Researcher: The target is a pyridoxamine 5'-phosphate oxidase family protein from Amycolatopsis: MPTRTLSHGECVRLIRSPQRFRPVLASIDGQDPVSLTCFVRDDGDLLVPAGADRALVRRAAGRTVTITVTQRNLHAPGGWTVTGIGLARPLAAAERPRGISADFGLGLRVEIARLTGAVEEG

The starting nanobody, numbered sequentially along its chain, is: QVQLQESGGGLEQAGDSLRLSCAASGLISSNDDAGWFRQAPGKEREFVAYIIWIGGVTYYTNSVKGRFTISRDNAKNTVYLQMNSLKPEDTAVYYCARITRNPTSLRPESFDYWGQGTQVTVSS

Predicted complex (target, then binder):
Amino acid sequence: MPTRTLSHGECVRLIRSPQRFRPVLASIDGQDPVSLTCFVRDDGDLLVPAGADRALVRRAAGRTVTITVTQRNLHAPGGWTVTGIGLARPLAAAERPRGISADFGLGLRVEIARLTGAVEEG
Amino acid sequence: QVQLQESGGGLEQAGDSLRLSCAASGLISSNDDAGWFRQAPGKEREFVAYIIWIGGVTYYTNSVKGRFTISRDNAKNTVYLQMNSLKPEDTAVYYCARITRNPTSLRPESFDYWGQGTQVTVSS
Repeated sequence: MPTRTLSHGECVRLIRSPQRFRPVLASIDGQDPVSLTCFVRDDGDLLVPAGADRALVRRAAGRTVTITVTQRNLHAPGGWTVTGIGLARPLAAAERPRGISADFGLGLRVEIARLTGAVEEG
Repeated sequence: QVQLQESGGGLEQAGDSLRLSCAASGLISSNDDAGWFRQAPGKEREFVAYIIWIGGVTYYTNSVKGRFTISRDNAKNTVYLQMNSLKPEDTAVYYCARITRNPTSLRPESFDYWGQGTQVTVSS
């Protein structure tokens, strides 16, 4: 099955669609990765609600985060994986997403510096 | 069903290299993520390395970074762990594992299929 490397813009489009609130595998400051449920902004940045893992979220502020999002095709082979690196910082109140029931108070924004990815078309 | 079989374990001296293999048989998709875990005597099973099914994306626990490399050969349905610069603290039973969905964590309970383990012993 041929694979194709994805541009940054293609990666942003993939990770924010169709669901913007999705699980993301995250490695904070090079530590063992954990899964965090994140809201994906139009620009590709991630917003992490405080309720996920409060201790981990609090320690992540100011640190480098590596993220991975993967999607497998339903009922067919193939899919895609996107990997990124960014910097976590406290989420400002004005940045809280509208229409999402999760509590983003004391949450984080991961400012994405770069996304790369791969896709395998079935 | 799906069966995983590790091989390649043995007795090595510190500084040596060793390659572990994990062959999968049965009805299994090449879309599985794969991982290696290890368990030293008296300790809990710990994460070592993880490889995503596509894109060459890998994760390692800090103590093995730069020394261990996880890889996969989808044609042979086999996952490898190349272990270089072995240390006595690498002594453990090494287990391979597969997961068919996005993991909620890289803890052992997230993985669907496990091998029976292969012993690696590193003497000083």

Modeller: All structures and binding outcomes here are computed, not measured.

Researcher: Up, down or flat: how does the I54R+G55L+N102G variant affect binding?

Modeller: Down, by prediction. In the template, our current best binder, I54 in CDR2 rests against target T3, T81 and A118 to E120, while G55 grazes A118. N102 in CDR3 hydrogen-bonds to target R72 and the T70 backbone. Added charge, added bulk or the missing amide could each hurt, but the variant has no reliable pose, and no single replacement can be blamed.

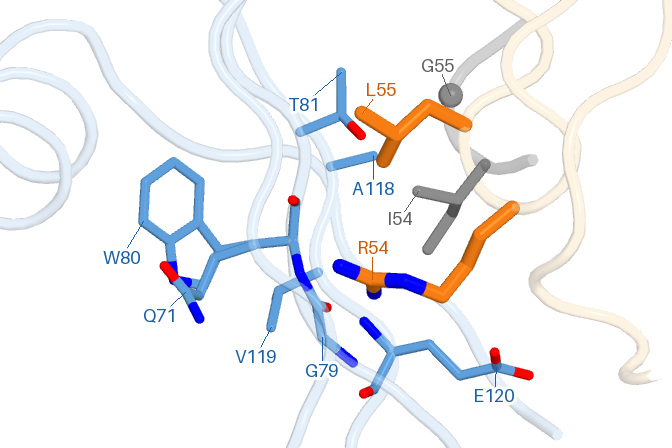
I54R and G55L laid onto the template's pose near target Q71, G79 to T81 and A118 to E120, with old side chains gray, new ones orange and target residues blue. These views use one predicted model apiece and draw its polar contacts as dashes; the discussion ignores those that don't recur across predictions.

Researcher: Would G55D be a gain or a loss for binding?

Modeller: A predicted loss. Binder G55 only brushes target A118, and with aspartate there the complex cannot be placed confidently. A carboxylate may fit poorly beside that small nonpolar residue.

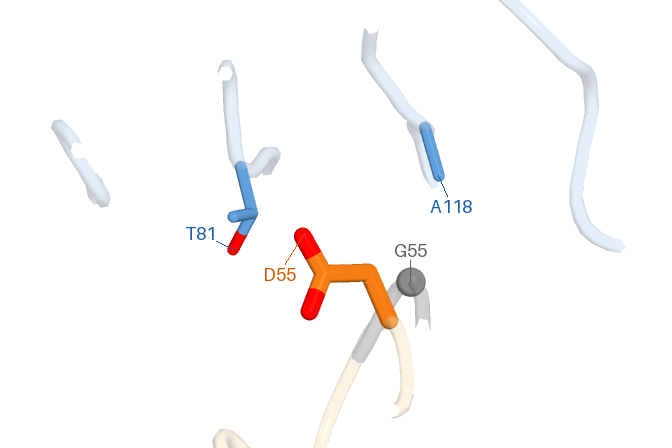
G55D laid onto the template's pose beside target T81 and A118.

Researcher: How does G55W alter the way the binder recognises the target?

Modeller: Predicted recognition worsens, again without a dependable pose. Both an acid and an aromatic fare worse near target A118, so the loop may need glycine's small size or backbone freedom.

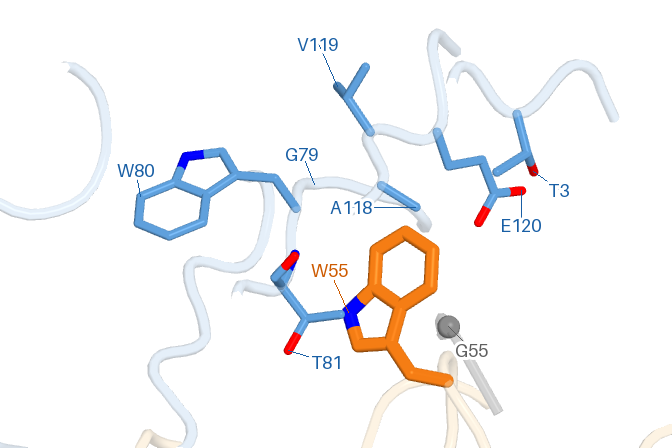
G55W near target T3, G79 to T81 and A118 to E120.

Researcher: Does N31S+W53E+P103N send binding up, down or leave it flat?

Modeller: Down, as modelled. Template W53 hydrogen-bonds to target T70 and lies against R72, G78 and G79. Binder N31 bonds through its backbone to target R72, and P103 skims target S35. The new contacts are uncertain. Losing tryptophan's broad ring is a plausible cost, though it is not isolated here.

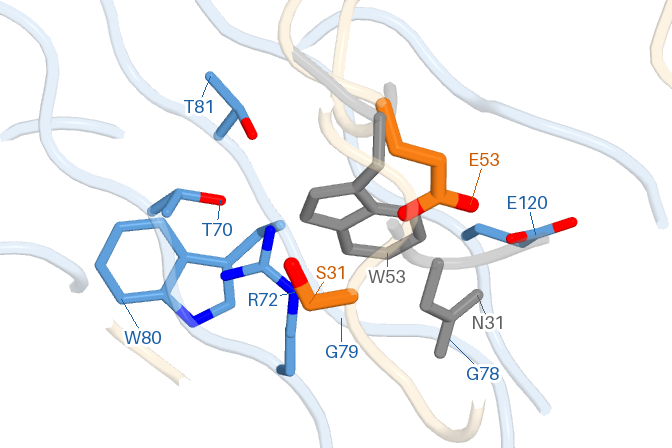
W53E and N31S laid onto the template's pose near target T70, R72, G78 to T81 and E120.

Researcher: Is W53T+I54K+N102H a gain or a loss?

Modeller: A computed loss, with no trustworthy pose. It shrinks the side chain covering target G78 and G79, adds charge where isoleucine meets target A118 and V119, and replaces the amide bonded to target T70 and R72. Any of these could contribute.

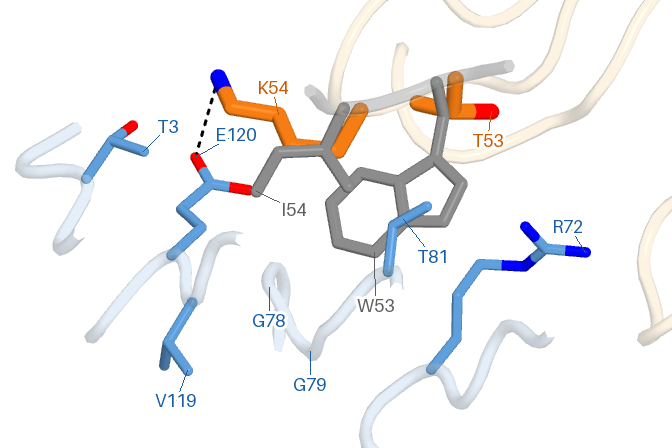
I54K and W53T near target T3, R72, G78, G79, T81, V119 and E120.

Researcher: What does P103Y+T104P+S105G do to recognition?

Modeller: Recognition is predicted to improve, and this becomes the template. All three original CDR3 residues merely graze target S35. Now Y103 meets target P23, while P104 sits against target P23 and L25 and makes a backbone hydrogen bond to S35. G105 remains marginal, and binder N102 loses its bonds to target T70 and R72. Covering a nonpolar patch with rings may outweigh that loss, but the credit belongs to the group.

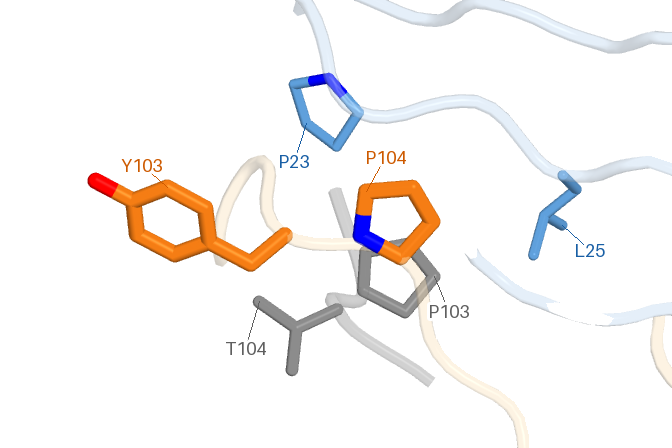
T104P and P103Y beside target P23 and L25, with the old binder laid onto the new pose.

Researcher: Up, down or flat for I54L?

Modeller: Up, by a large predicted margin, so L54 joins the template. Leucine keeps the contacts with target T81 and A118 to E120, trades T3 for W80, and adds a backbone hydrogen bond to T81. Elsewhere, binder Y59 reaches target A26. Moving the side chain's branch away from the backbone may let an equally hydrophobic residue settle closer to these strands.

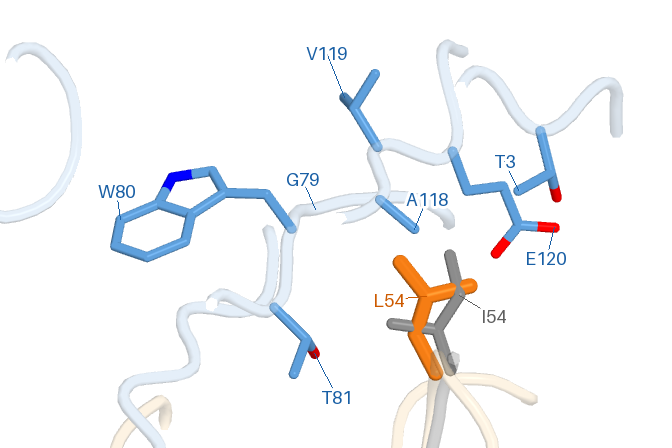
I54L among target T3, G79 to T81 and A118 to E120.

Researcher: Would Y50I+V57P+I99V be a gain or a loss?

Modeller: A large predicted loss. Binder Y50 leans on target L25, whereas I50 finds no lasting contact. P57 keeps valine's contact with target T68 and adds T83, and position 99 still hardly reaches target R72. The backbone bond from binder L54 to target T81 disappears. Lost aromatic reach or a proline-constrained CDR2 could be responsible.

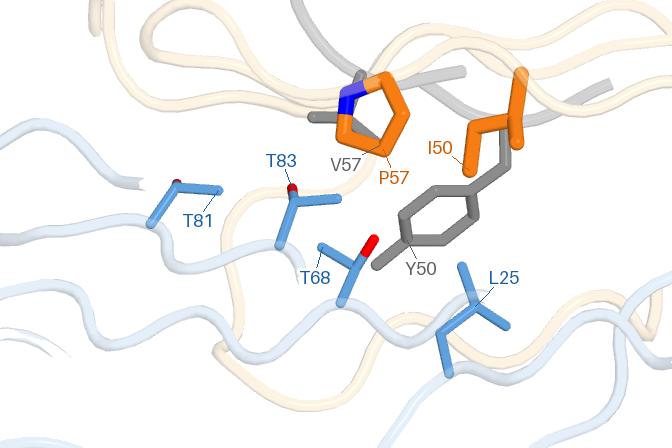
V57P and Y50I near target L25, T68, T81 and T83.

Researcher: How does I99L alter recognition?

Modeller: Modelled recognition worsens. L99 gains a backbone hydrogen bond to target R72, which isoleucine only brushes. However, binder N31 loses its bond to target G78, and binder Y59 and P104 lose contact with target A26 and T70, respectively. One new bond may not repay those wider shifts.

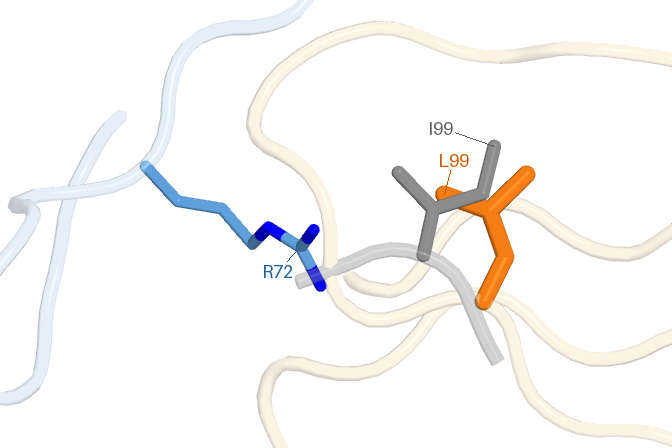
I99L beside target R72.

Researcher: With R101V, is binding up, down or flat?

Modeller: Sharply down, in the prediction. Binder R101 hydrogen-bonds through its backbone to target R72, while valine scarcely touches it. Binder Y59 also loses its bond to the target L25 backbone. Since R101 bonds through the main chain, I infer that beta-branched valine changes how CDR3 sits.

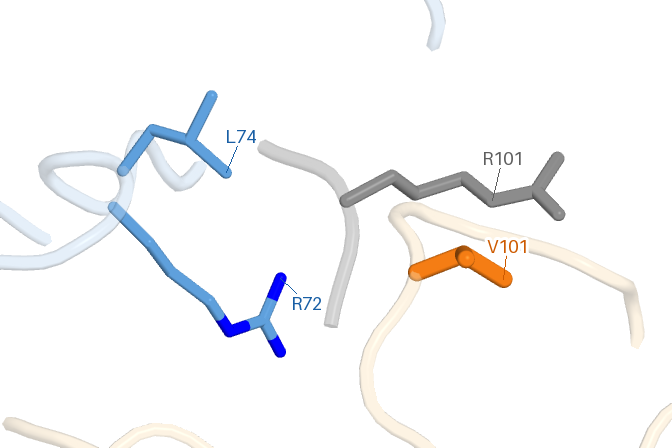
R101V near target R72 and L74.

Researcher: Gain or loss for D33W?

Modeller: A heavy predicted loss. D33 in the binder's CDR1 forms a salt bridge with target R72. Tryptophan removes the negative charge and adds bulk, either of which might explain why no convincing pose emerges.

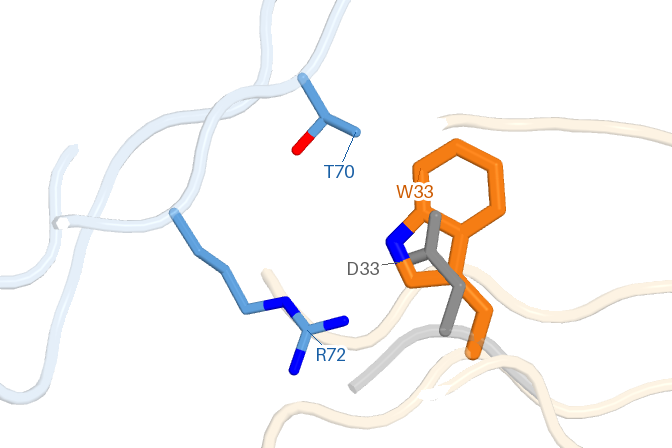
D33W near target T70 and R72.

Researcher: How does G105L change recognition?

Modeller: Computed recognition worsens greatly. Leucine presses against target S35, where glycine only skims L25 and S35. Meanwhile binder W53 loses target W80 and E120, and binder N31 loses its bond to target G78. Filling this space may shift the binder away from more useful contacts.

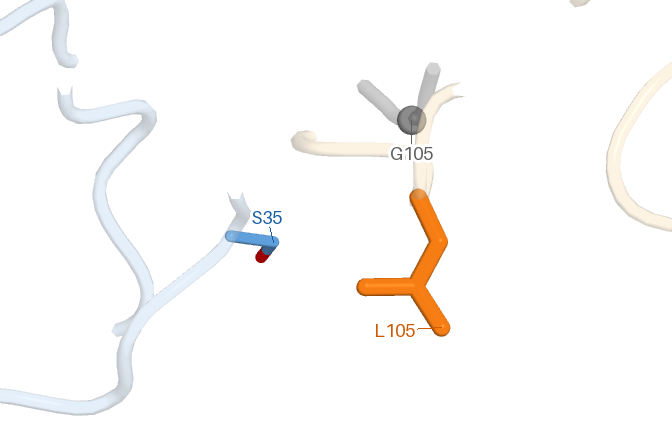
G105L beside target S35, with the old binder laid onto the new pose.

Researcher: Up, down or flat with L54R+N102D+P104T?

Modeller: Far down, by prediction, and the pose is unresolved. Template L54 nestles against target W80, T81 and A118 to E120, N102 touches target L74, and P104 meets target L25 and T70. More polar side chains may suit these sites poorly. Every variant with a positive charge at binder position 54 fares worse, but always alongside other replacements.

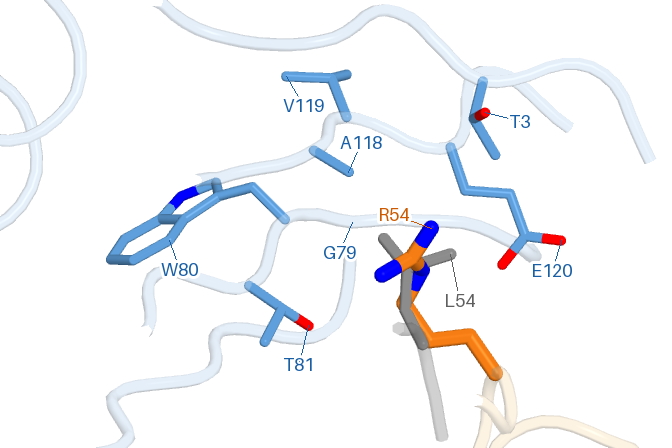
L54R among target T3, G79 to T81 and A118 to E120.

Researcher: Would D33G be a gain or a loss?

Modeller: A large modelled loss. The salt bridge to target R72 goes, and glycine makes no stable contact in its place. Binder W53 also loses its bond to target T70 and its packing against G79 and W80. With both a bulky and a tiny replacement costly, the missing charge pair is the likely common cause.

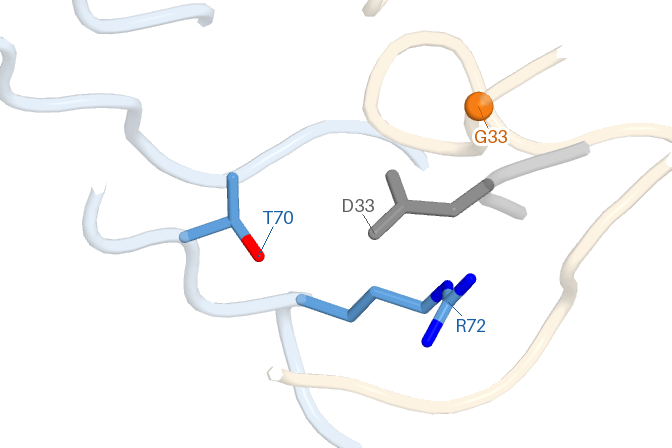
D33G near target T70 and R72.

Researcher: How does P104L affect recognition?

Modeller: Predicted recognition becomes much worse. Leucine retains proline's contacts with target L25 and T70, adding V24, V69 and a backbone bond to S35. Yet binder W53 loses target W80 and E120, and binder N31 its bond to target G78. Proline's rigidity may matter more than extra local packing.

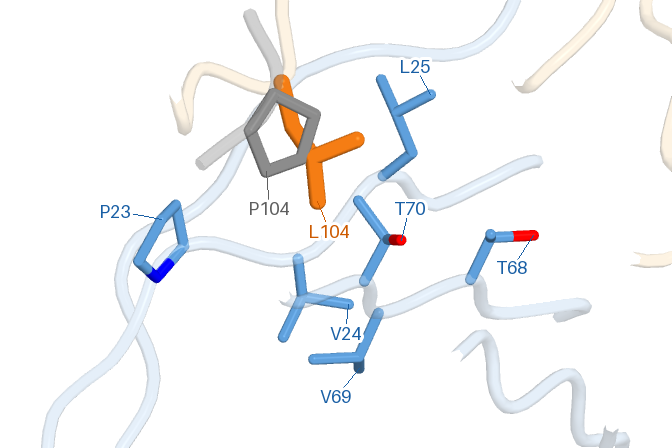
P104L among target P23 to L25 and T68 to T70.

Researcher: Up, down or flat: how does L106F affect binding?

Modeller: Up, as predicted, and F106 is kept. Like leucine, it lies against target L25, P33 and V34, but the backbone bond to S35 is gone. Binder N102 and P104 also lose target L74 and T70, respectively. A broader ring may cover this hydrophobic patch better, though the contacts alone do not explain the gain.

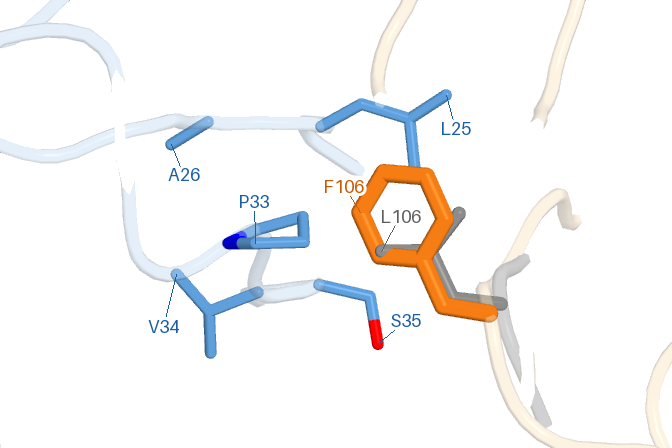
L106F near target L25, A26 and P33 to S35.

Researcher: Which design is best overall?

Modeller: The one carrying I54L+P103Y+T104P+S105G+L106F, which has a confidently modelled interface and is predicted to bind far better than the start: QVQLQESGGGLEQAGDSLRLSCAASGLISSNDDAGWFRQAPGKEREFVAYIIWLGGVTYYTNSVKGRFTISRDNAKNTVYLQMNSLKPEDTAVYYCARITRNYPGFRPESFDYWGQGTQVTVSS

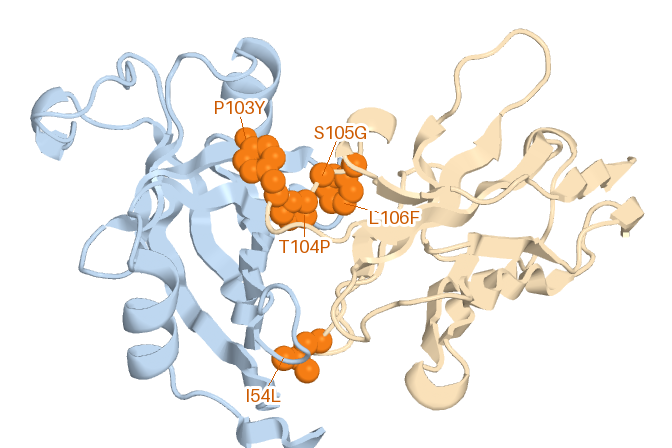
The final complex, with the target pale blue, the binder pale orange and side chains that differ from the start as orange spheres.

Researcher: What does this target want from a binder?

Modeller: The predictions favor an acid at binder position 33 to pair with target R72, and leucine at 54 against the strands bearing target W80 and V119. In CDR3 they favor Y103, P104 and G105 as a set, plus aromatic F106, placing rings on target P23, L25, P33 and V34. Binder aromatics Y50 and Y59 also cover target L25, and W53 spans target T70, R72 and G78 to W80, although none of these is varied alone.

They favor keeping glycine at binder positions 55 and 105, along with I99 and R101. They disfavor removing the salt bridge, exchanging P104 for leucine and, less certainly, putting positive charge at 54. Extra local contacts appear not to help when the binder's N31 or W53 loses its hold elsewhere.